# Mutations in a nanobody against a gammaproteobacterial toxin

The target was a toxin from Gammaproteobacteria, or possibly one domain of it: MPAYHLTPDAQADLIEIRRYTIQEWGTNQSQSYLSELRQAISLLAESPSLGKHRTDVGTGVLSFPHGSHVIYYIKHSSHIVVFAVLHQRMLPSHHLTQRNII

The starting nanobody, numbered sequentially rather than by an antibody scheme, was: QVQLVESGGGLVQAGGSLRLSCAASGFTTNNYGIAWFRRAPGKEREFVAAIFISSGGTFYTDSVKGRFTISRDHAKNTVSLQMNSLRPEDTAVYYCAAYGDDGDNEFADPITYWGQGTRVTVSA

Structure prediction before any mutation:
């Protein structure tokens, strides 16, 4: 069983980040940035306590900043679930109300 | 095949320094990170520090900030952890781990390769 799971919404977030960063920085810089986001998610899977508790978003929600984005996740007993990767200027209350956090 | 080998552990007095090294081989790209974890007796493994190989970006757990420095030696393909101002609570087995894989495959497996560990003992 993988140490982390990306929800469909989180996958869509990464796809949009890739599209945006290709447009703004080119393919090479976009690929490097996405690789670092994935490395950060793998690290959080091994050490979920690295994130900040975000009770303002929901019970058990953690966040971890990387670059211009914030990774939102929940810890389960054997893995983490990443349910959003949002730009740091996006308000989580406006963008997360319709997402399946569980 | 990916291999990680730690070295540099030992016995040191409080306030002293040690330099740990992690030799990494078998990676086909720079799309990975190296982290140090430690496990004290009777405790769970905890994160210490990490470096992203491609960008050189680093981050640290709060208890080691300002005392420990993680760095990469490009010529030797090693990652080092310089540990200064050591305290008895830093006593642990230190493991290097690699995060990421060769592909951009989003999610087949969690990406963790572990070394065998090197023991650090800090005496009061």

All structures and binding effects described here were computed, and none was measured.

## F59G+P110M

In the starting design, which was the first baseline, binder F59 in CDR2 rested against target F64, and binder P110 in CDR3 against target A3. According to the prediction, F59G+P110M bound the target far worse than the baseline.

The mutant could not be placed reliably on the target. Glycine removed an aromatic ring and methionine released a constrained backbone, so either mutation could have been responsible.

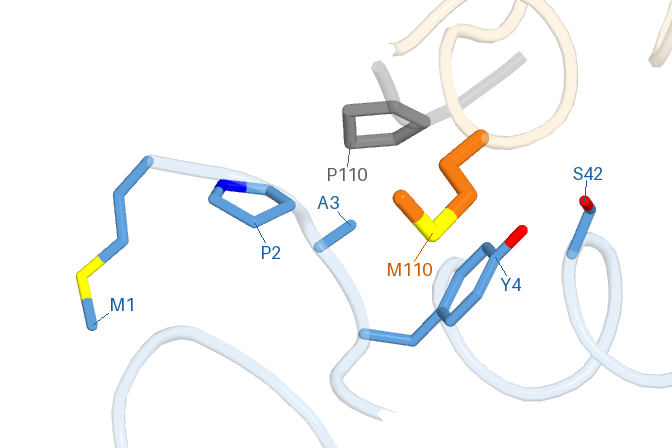
P110M is shown near target A3, Y4 and S42, with the mutant laid onto the baseline pose, the old side chain gray, the new one orange and target residues blue. Each close-up shows one of several predicted models, with close polar atoms joined by dashes; the description keeps to bonds found in a majority of the models.

## E106S+P110F

Both positions lay in CDR3, where E106 made a backbone hydrogen bond to target Y4 and P110 touched target A3. In this model, E106S+P110F appeared to leave the nanobody much worse at binding.

No dependable structure of the complex emerged. Both mutants lacking P110 had fared badly, which hinted that the proline mattered, but neither changed it alone.

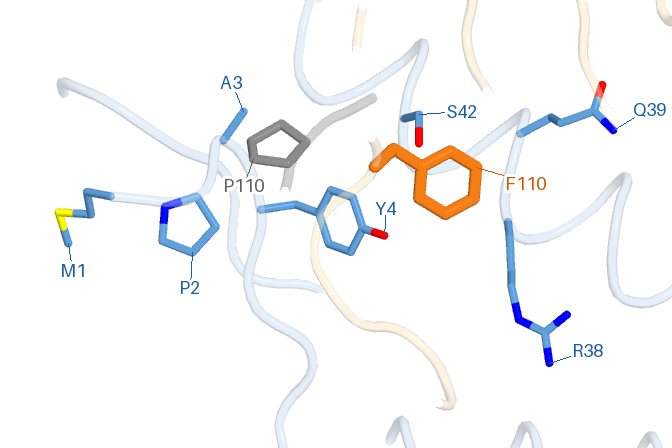
P110F is overlaid on the baseline pose near target A3, Y4, R38, Q39 and S42.

## F52V

Binder F52 in CDR2 lay against target E36, Q39 and H66. Relative to the baseline, F52V was predicted to strongly disfavor complex formation.

The mutant's position on the target was uncertain. Valine is hydrophobic but short and branched, and it probably could not cover the surface that the flat ring had spanned.

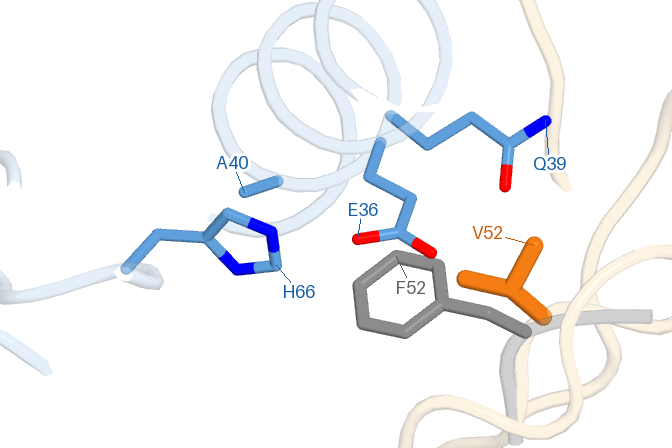
F52V is shown with target E36, Q39, A40 and H66.

## E106L

The contact made by E106 in CDR3 was its backbone hydrogen bond to target Y4. Carrying E106L, the nanobody was improved in predicted binding, and this mutant became the baseline.

The leucine nestled among target L14, I15, R18 and L34. Binder F107 gained contacts with target Q11 and I15, and binder N31 gained a hydrogen bond to target S32. The likely reason was that leucine could bury itself in a largely hydrophobic helical patch, where a glutamate would pay heavily for shedding its water.

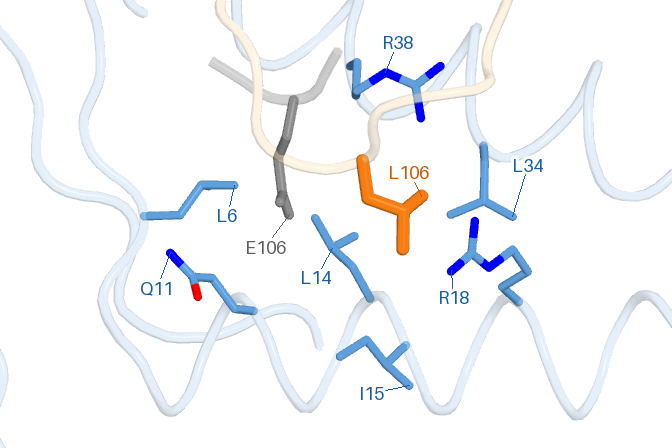
E106L is shown among target L14, I15, R18, L34 and R38.

## Y32S+L106W

Binder Y32 in CDR1 only grazed target Q39, while L106 in CDR3 sat among target L14, I15, R18 and L34. Had Y32S+L106W been adopted, the target was expected to be held far more weakly than by the baseline.

The serine made only marginal contact with target E36 and Q39. The tryptophan kept target L14 and L34 but exchanged I15 and R18 for L37 and R38, and binder I53 and S54 gained backbone hydrogen bonds to target E36. The large ring may have fitted the leucine's site poorly, although losing the tyrosine could also have contributed.

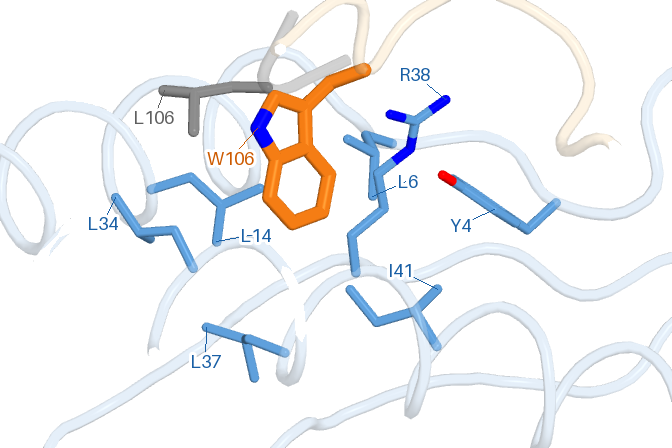
L106W appears beside target L14, L34, L37 and R38.

## Y99Q

In the baseline, Y99 in CDR3 leaned against target L43. Set against that design, Y99Q was a weaker binder in the prediction.

The glutamine touched target S42 and hydrogen-bonded to it, and binder G103 gained a backbone hydrogen bond to target R38. These polar contacts apparently did not repay the loss of a ring against the target's leucine. A new hydrogen bond often yields little, because it replaces one to water.

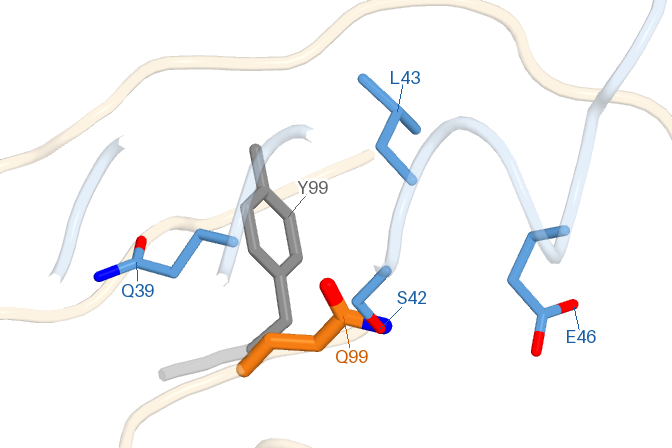
Y99Q is shown with target Q39, S42, L43 and E46.

## F52M+L106V

Binder F52 in CDR2 now contacted target E36, Q39, L43 and H66, and L106 in CDR3 occupied the patch around target L14. The calculation had F52M+L106V binding far worse than the baseline.

It gave no trustworthy arrangement of the two proteins. Both replacements were hydrophobic, which suggested that shape and reach also mattered at one or both sites. The earlier F52V result made the missing ring a plausible cause.

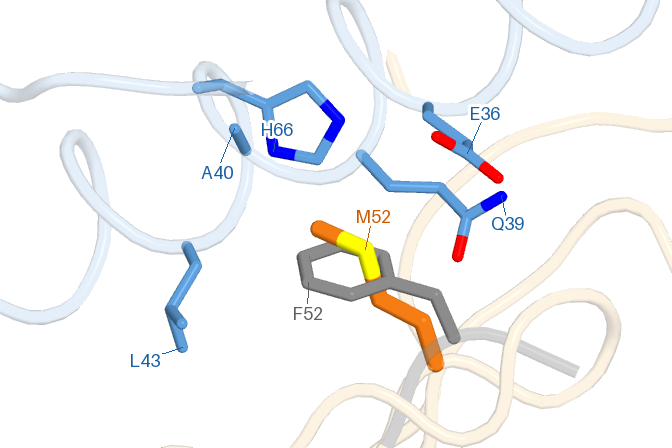
F52M is shown near target E36, Q39, L43 and H66.

## Y99F+N105S

Within CDR3, Y99 touched target L43, and N105 merely brushed target R38. As modelled, Y99F+N105S left the nanobody about as good at binding as before, and the baseline was kept.

The phenylalanine contacted target S42 and L43, while the serine stayed at the fringe of target R38. Either both mutations were nearly neutral or their effects cancelled.

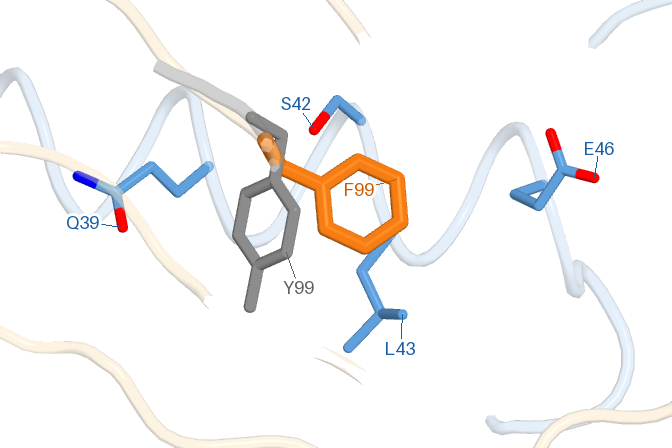
Y99F from the double mutant is shown with target Q39, S42, L43 and E46.

## Y99F

Here binder Y99, lying against target L43, lost its hydroxyl while binder N105 was retained. Relative to the baseline, Y99F was predicted to favor complex formation, so the baseline became E106L+Y99F.

The ring now met target S42, L43 and E46. Together with Y99Q, this suggested that the site preferred a ring with no polar group to accommodate. The comparison also implied that N105S had offset the gain in the double mutant, though its faint contact did not explain why.

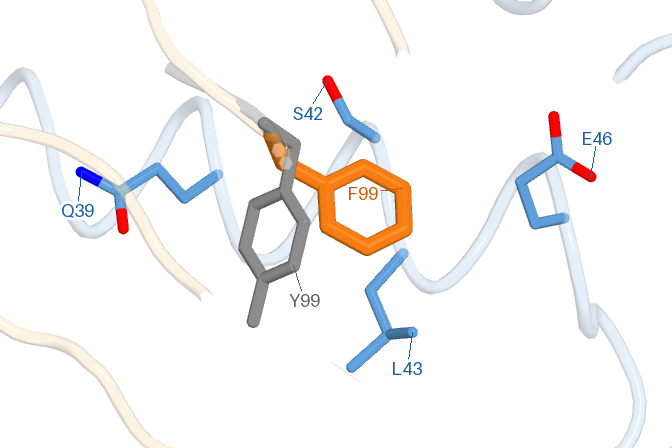
Y99F alone is shown with target Q39, S42, L43 and E46.

## L106D

Binder L106 in CDR3 contacted target L14, I15, R18 and L34 and made a backbone hydrogen bond to target R38. With L106D, the nanobody's computed binding was impaired in relation to the baseline.

The aspartate found no lasting partner, despite the target arginines around the old site. Binder A108 and I111 gained contacts with target A3 and E46, respectively, but binder F37, S54 and F99 lost theirs with target L43, S32 and S42. Like the original glutamate, aspartate seemed unsuited to the hydrophobic patch.

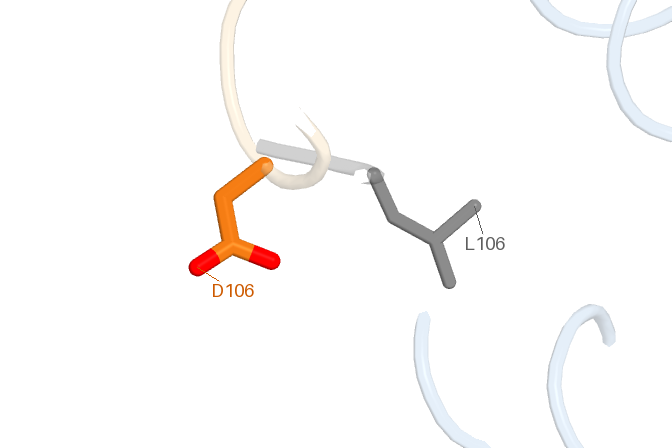
L106D is shown with the baseline laid onto the new pose and no target residue close enough to be drawn.

## D101W+L106D

In CDR3, D101 formed a hydrogen bond to target S35 and a salt bridge with target R38, while L106 filled the hydrophobic patch. With D101W+L106D in place, the target was expected to be held much more weakly than by the baseline.

Neither new residue engaged the target firmly, and the hydrogen bonds from binder G33 to target Q39 and from binder S54 to target S32 disappeared. The drop exceeded that for L106D alone, so removing the charge pair, or adding bulk in its place, probably carried a further cost.

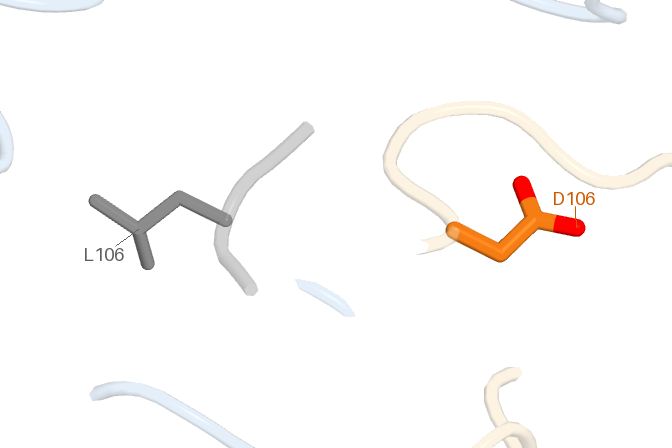
L106D from the double mutant is shown with the baseline laid onto the new pose and no target residue within drawing range.

## F52R

The ring of F52 in CDR2 lay against target E36, Q39, A40 and H66. Compared with the baseline, F52R was a far weaker binder in the model.

Arginine might have been expected to pair with target E36, but no credible bound structure was obtained. Every mutant that replaced F52 had behaved this way, consistent with a site that needed the aromatic ring.

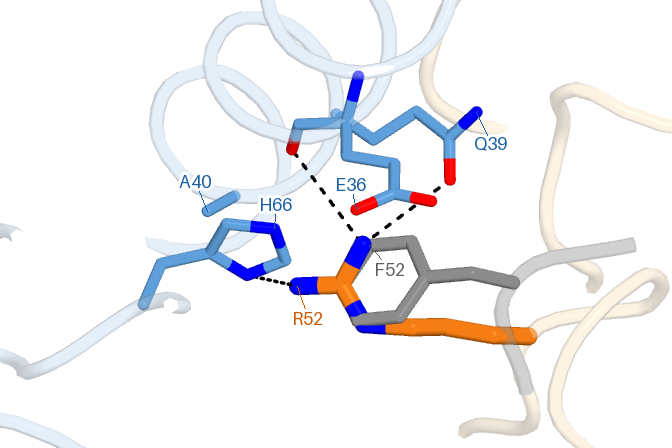
F52R is shown with target E36, Q39, A40 and H66.

## S54H+S55H

In CDR2, S54 hydrogen-bonded to target S32, and S55 bonded to target E36 through both backbone and side chain. According to the prediction, S54H+S55H bound worse than the baseline.

Both histidines pressed against target E36 and made backbone hydrogen bonds to it, and binder H55 also reached target Y33. However, the serines' side-chain bonds were gone, and binder F52 lost contact with target E36. The larger residues may have shifted the loop unfavorably.

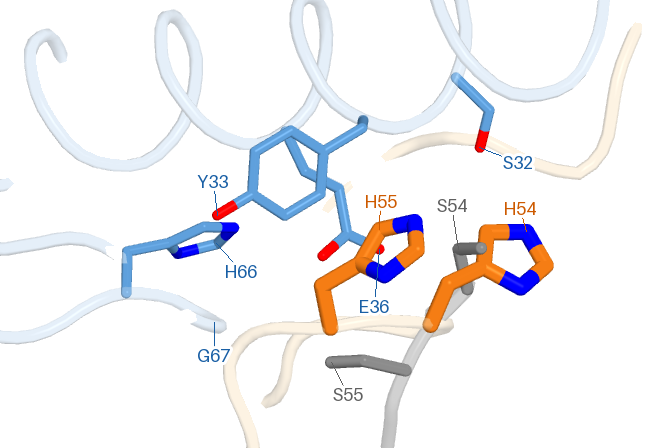
S54H+S55H is shown near target S32, Y33, E36 and H66, with the baseline laid onto the new pose.

## S54T+S55T

The same CDR2 serines, bonded to target S32 and E36, were replaced by threonines, which retain a hydroxyl. In this model, S54T+S55T appeared to leave the nanobody worse at binding than the baseline.

Both threonines hydrogen-bonded to target E36. Binder T55 also touched target H66, while binder T54 touched target S32 without the former hydrogen bond. The contacts did not clearly explain the decline, but both double mutants fitted a preference for small residues in this turn.

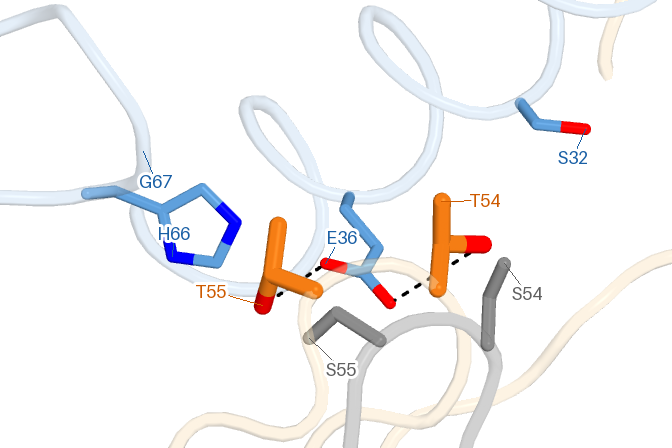
S54T+S55T is shown near target S32, E36 and H66, with the baseline laid onto the new pose.

## Y32E

Binder Y32 in CDR1 had only a glancing contact with target Q39. Relative to the baseline, Y32E was computed to disfavor complex formation.

The glutamate was just as peripheral. Binder N31 lost contact with target S35, and binder S54 gained contacts with target E36. These shifts offered no clear explanation, although the tyrosine may have supported the nanobody's own loops.

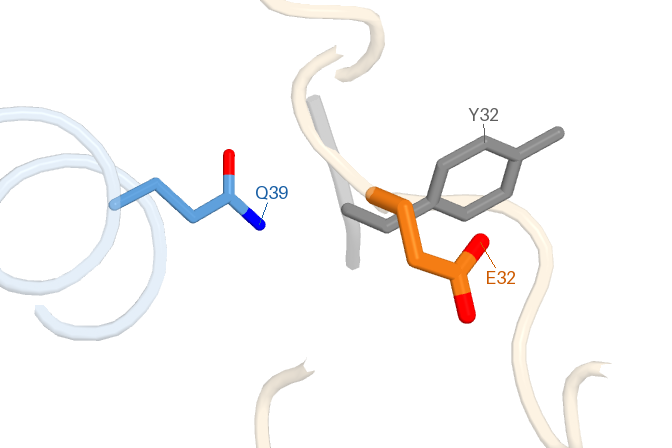
Y32E is shown beside target Q39.

## G33M+D102P

Binder G33 in CDR1 made a backbone hydrogen bond to target Q39, and D102 in CDR3 scarcely reached target Q31. Carrying G33M+D102P, the nanobody showed improved predicted binding, and both mutations joined the baseline.

The methionine lay against target Q39 and L43, and the proline against target S35 and R38. New backbone hydrogen bonds linked binder F99 and G100 to target Q39, and binder G103 to target R38, although binder N31 and F52 gave up some contacts. Methionine may have filled an empty space while proline steadied the loop, but neither was tested alone.

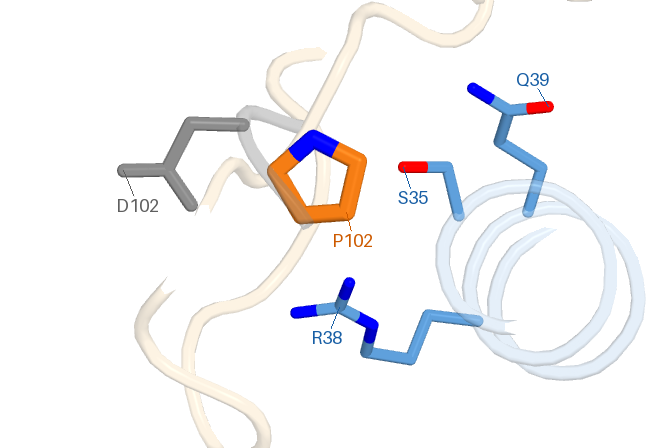
D102P is shown with target S35, R38 and Q39.

## F99P+F107W

In CDR3, F99 contacted target Q39, S42 and L43, with a backbone hydrogen bond to Q39, and F107 rested on target Q11 and I15. Had F99P+F107W been adopted, the predicted hold on the target would have been far weaker than the baseline's.

The proline still touched target Q39 and S42 but lost L43 and the hydrogen bond, while the tryptophan only skimmed target Y4 and H5. Binder G100, D101 and P102 also lost contacts. Proline lacks a backbone NH and tryptophan needs extra room, so either could have displaced the loop.

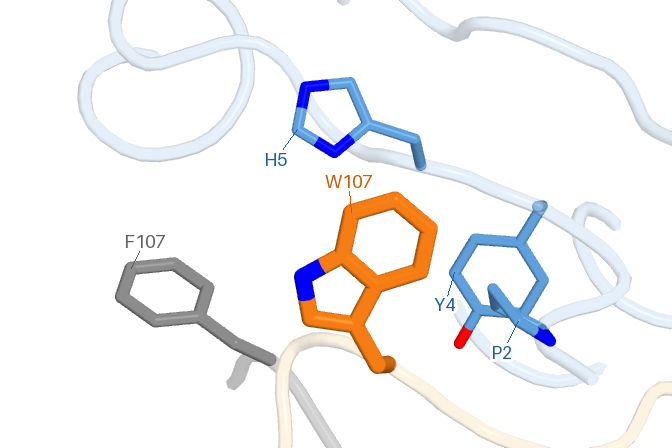
F107W is shown near target P2, Y4 and H5, with the baseline laid onto the new pose.

## G33M+Y99F+D102P+E106L

The best design carried these four mutations and was predicted to bind far better than the start, in a confidently modelled complex.

Its sequence was: QVQLVESGGGLVQAGGSLRLSCAASGFTTNNYMIAWFRRAPGKEREFVAAIFISSGGTFYTDSVKGRFTISRDHAKNTVSLQMNSLRPEDTAVYYCAAFGDPGDNLFADPITYWGQGTRVTVSA

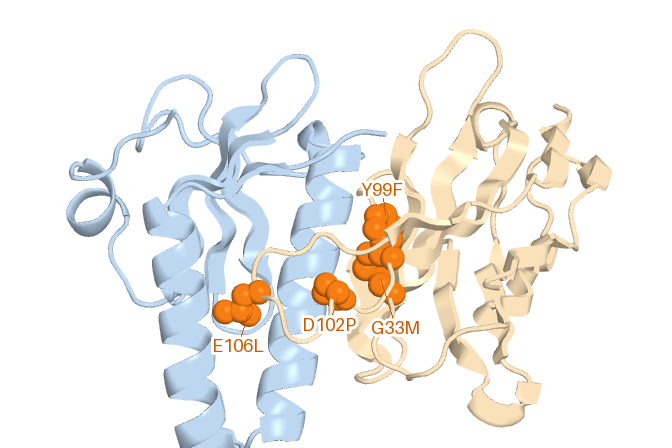
The whole final complex is shown with the target pale blue, the binder pale orange and the side chains that differ from the start as orange spheres.

## What the target wanted from a binder

The predictions favored well-fitted hydrophobic side chains against the target's helices. The clearest cases were leucine at binder position 106, against target L14, I15, R18 and L34, and phenylalanine at binder positions 99 and 52, against target L43 and H66, respectively. Binder M33 and P102 were favored as a pair along the target helix from S35 to L43. Binder F59, F107 and P110 extended the interface, but were only ever changed alongside other positions.

The favored design also kept polar partners for polar target residues, with binder S55 bonded to target E36 and binder D101 to target S35. In the framework, F37 and F47 covered target L43 and R45 formed a salt bridge with target E46, though none of these was varied.

The predictions argued against an acid at binder position 106 or 32, loss of the ring at 52 or 99, and enlargement of the serines at 54 and 55 together. Added hydrogen bonds were no guarantee of better predicted binding, especially when they came at the expense of a close hydrophobic fit.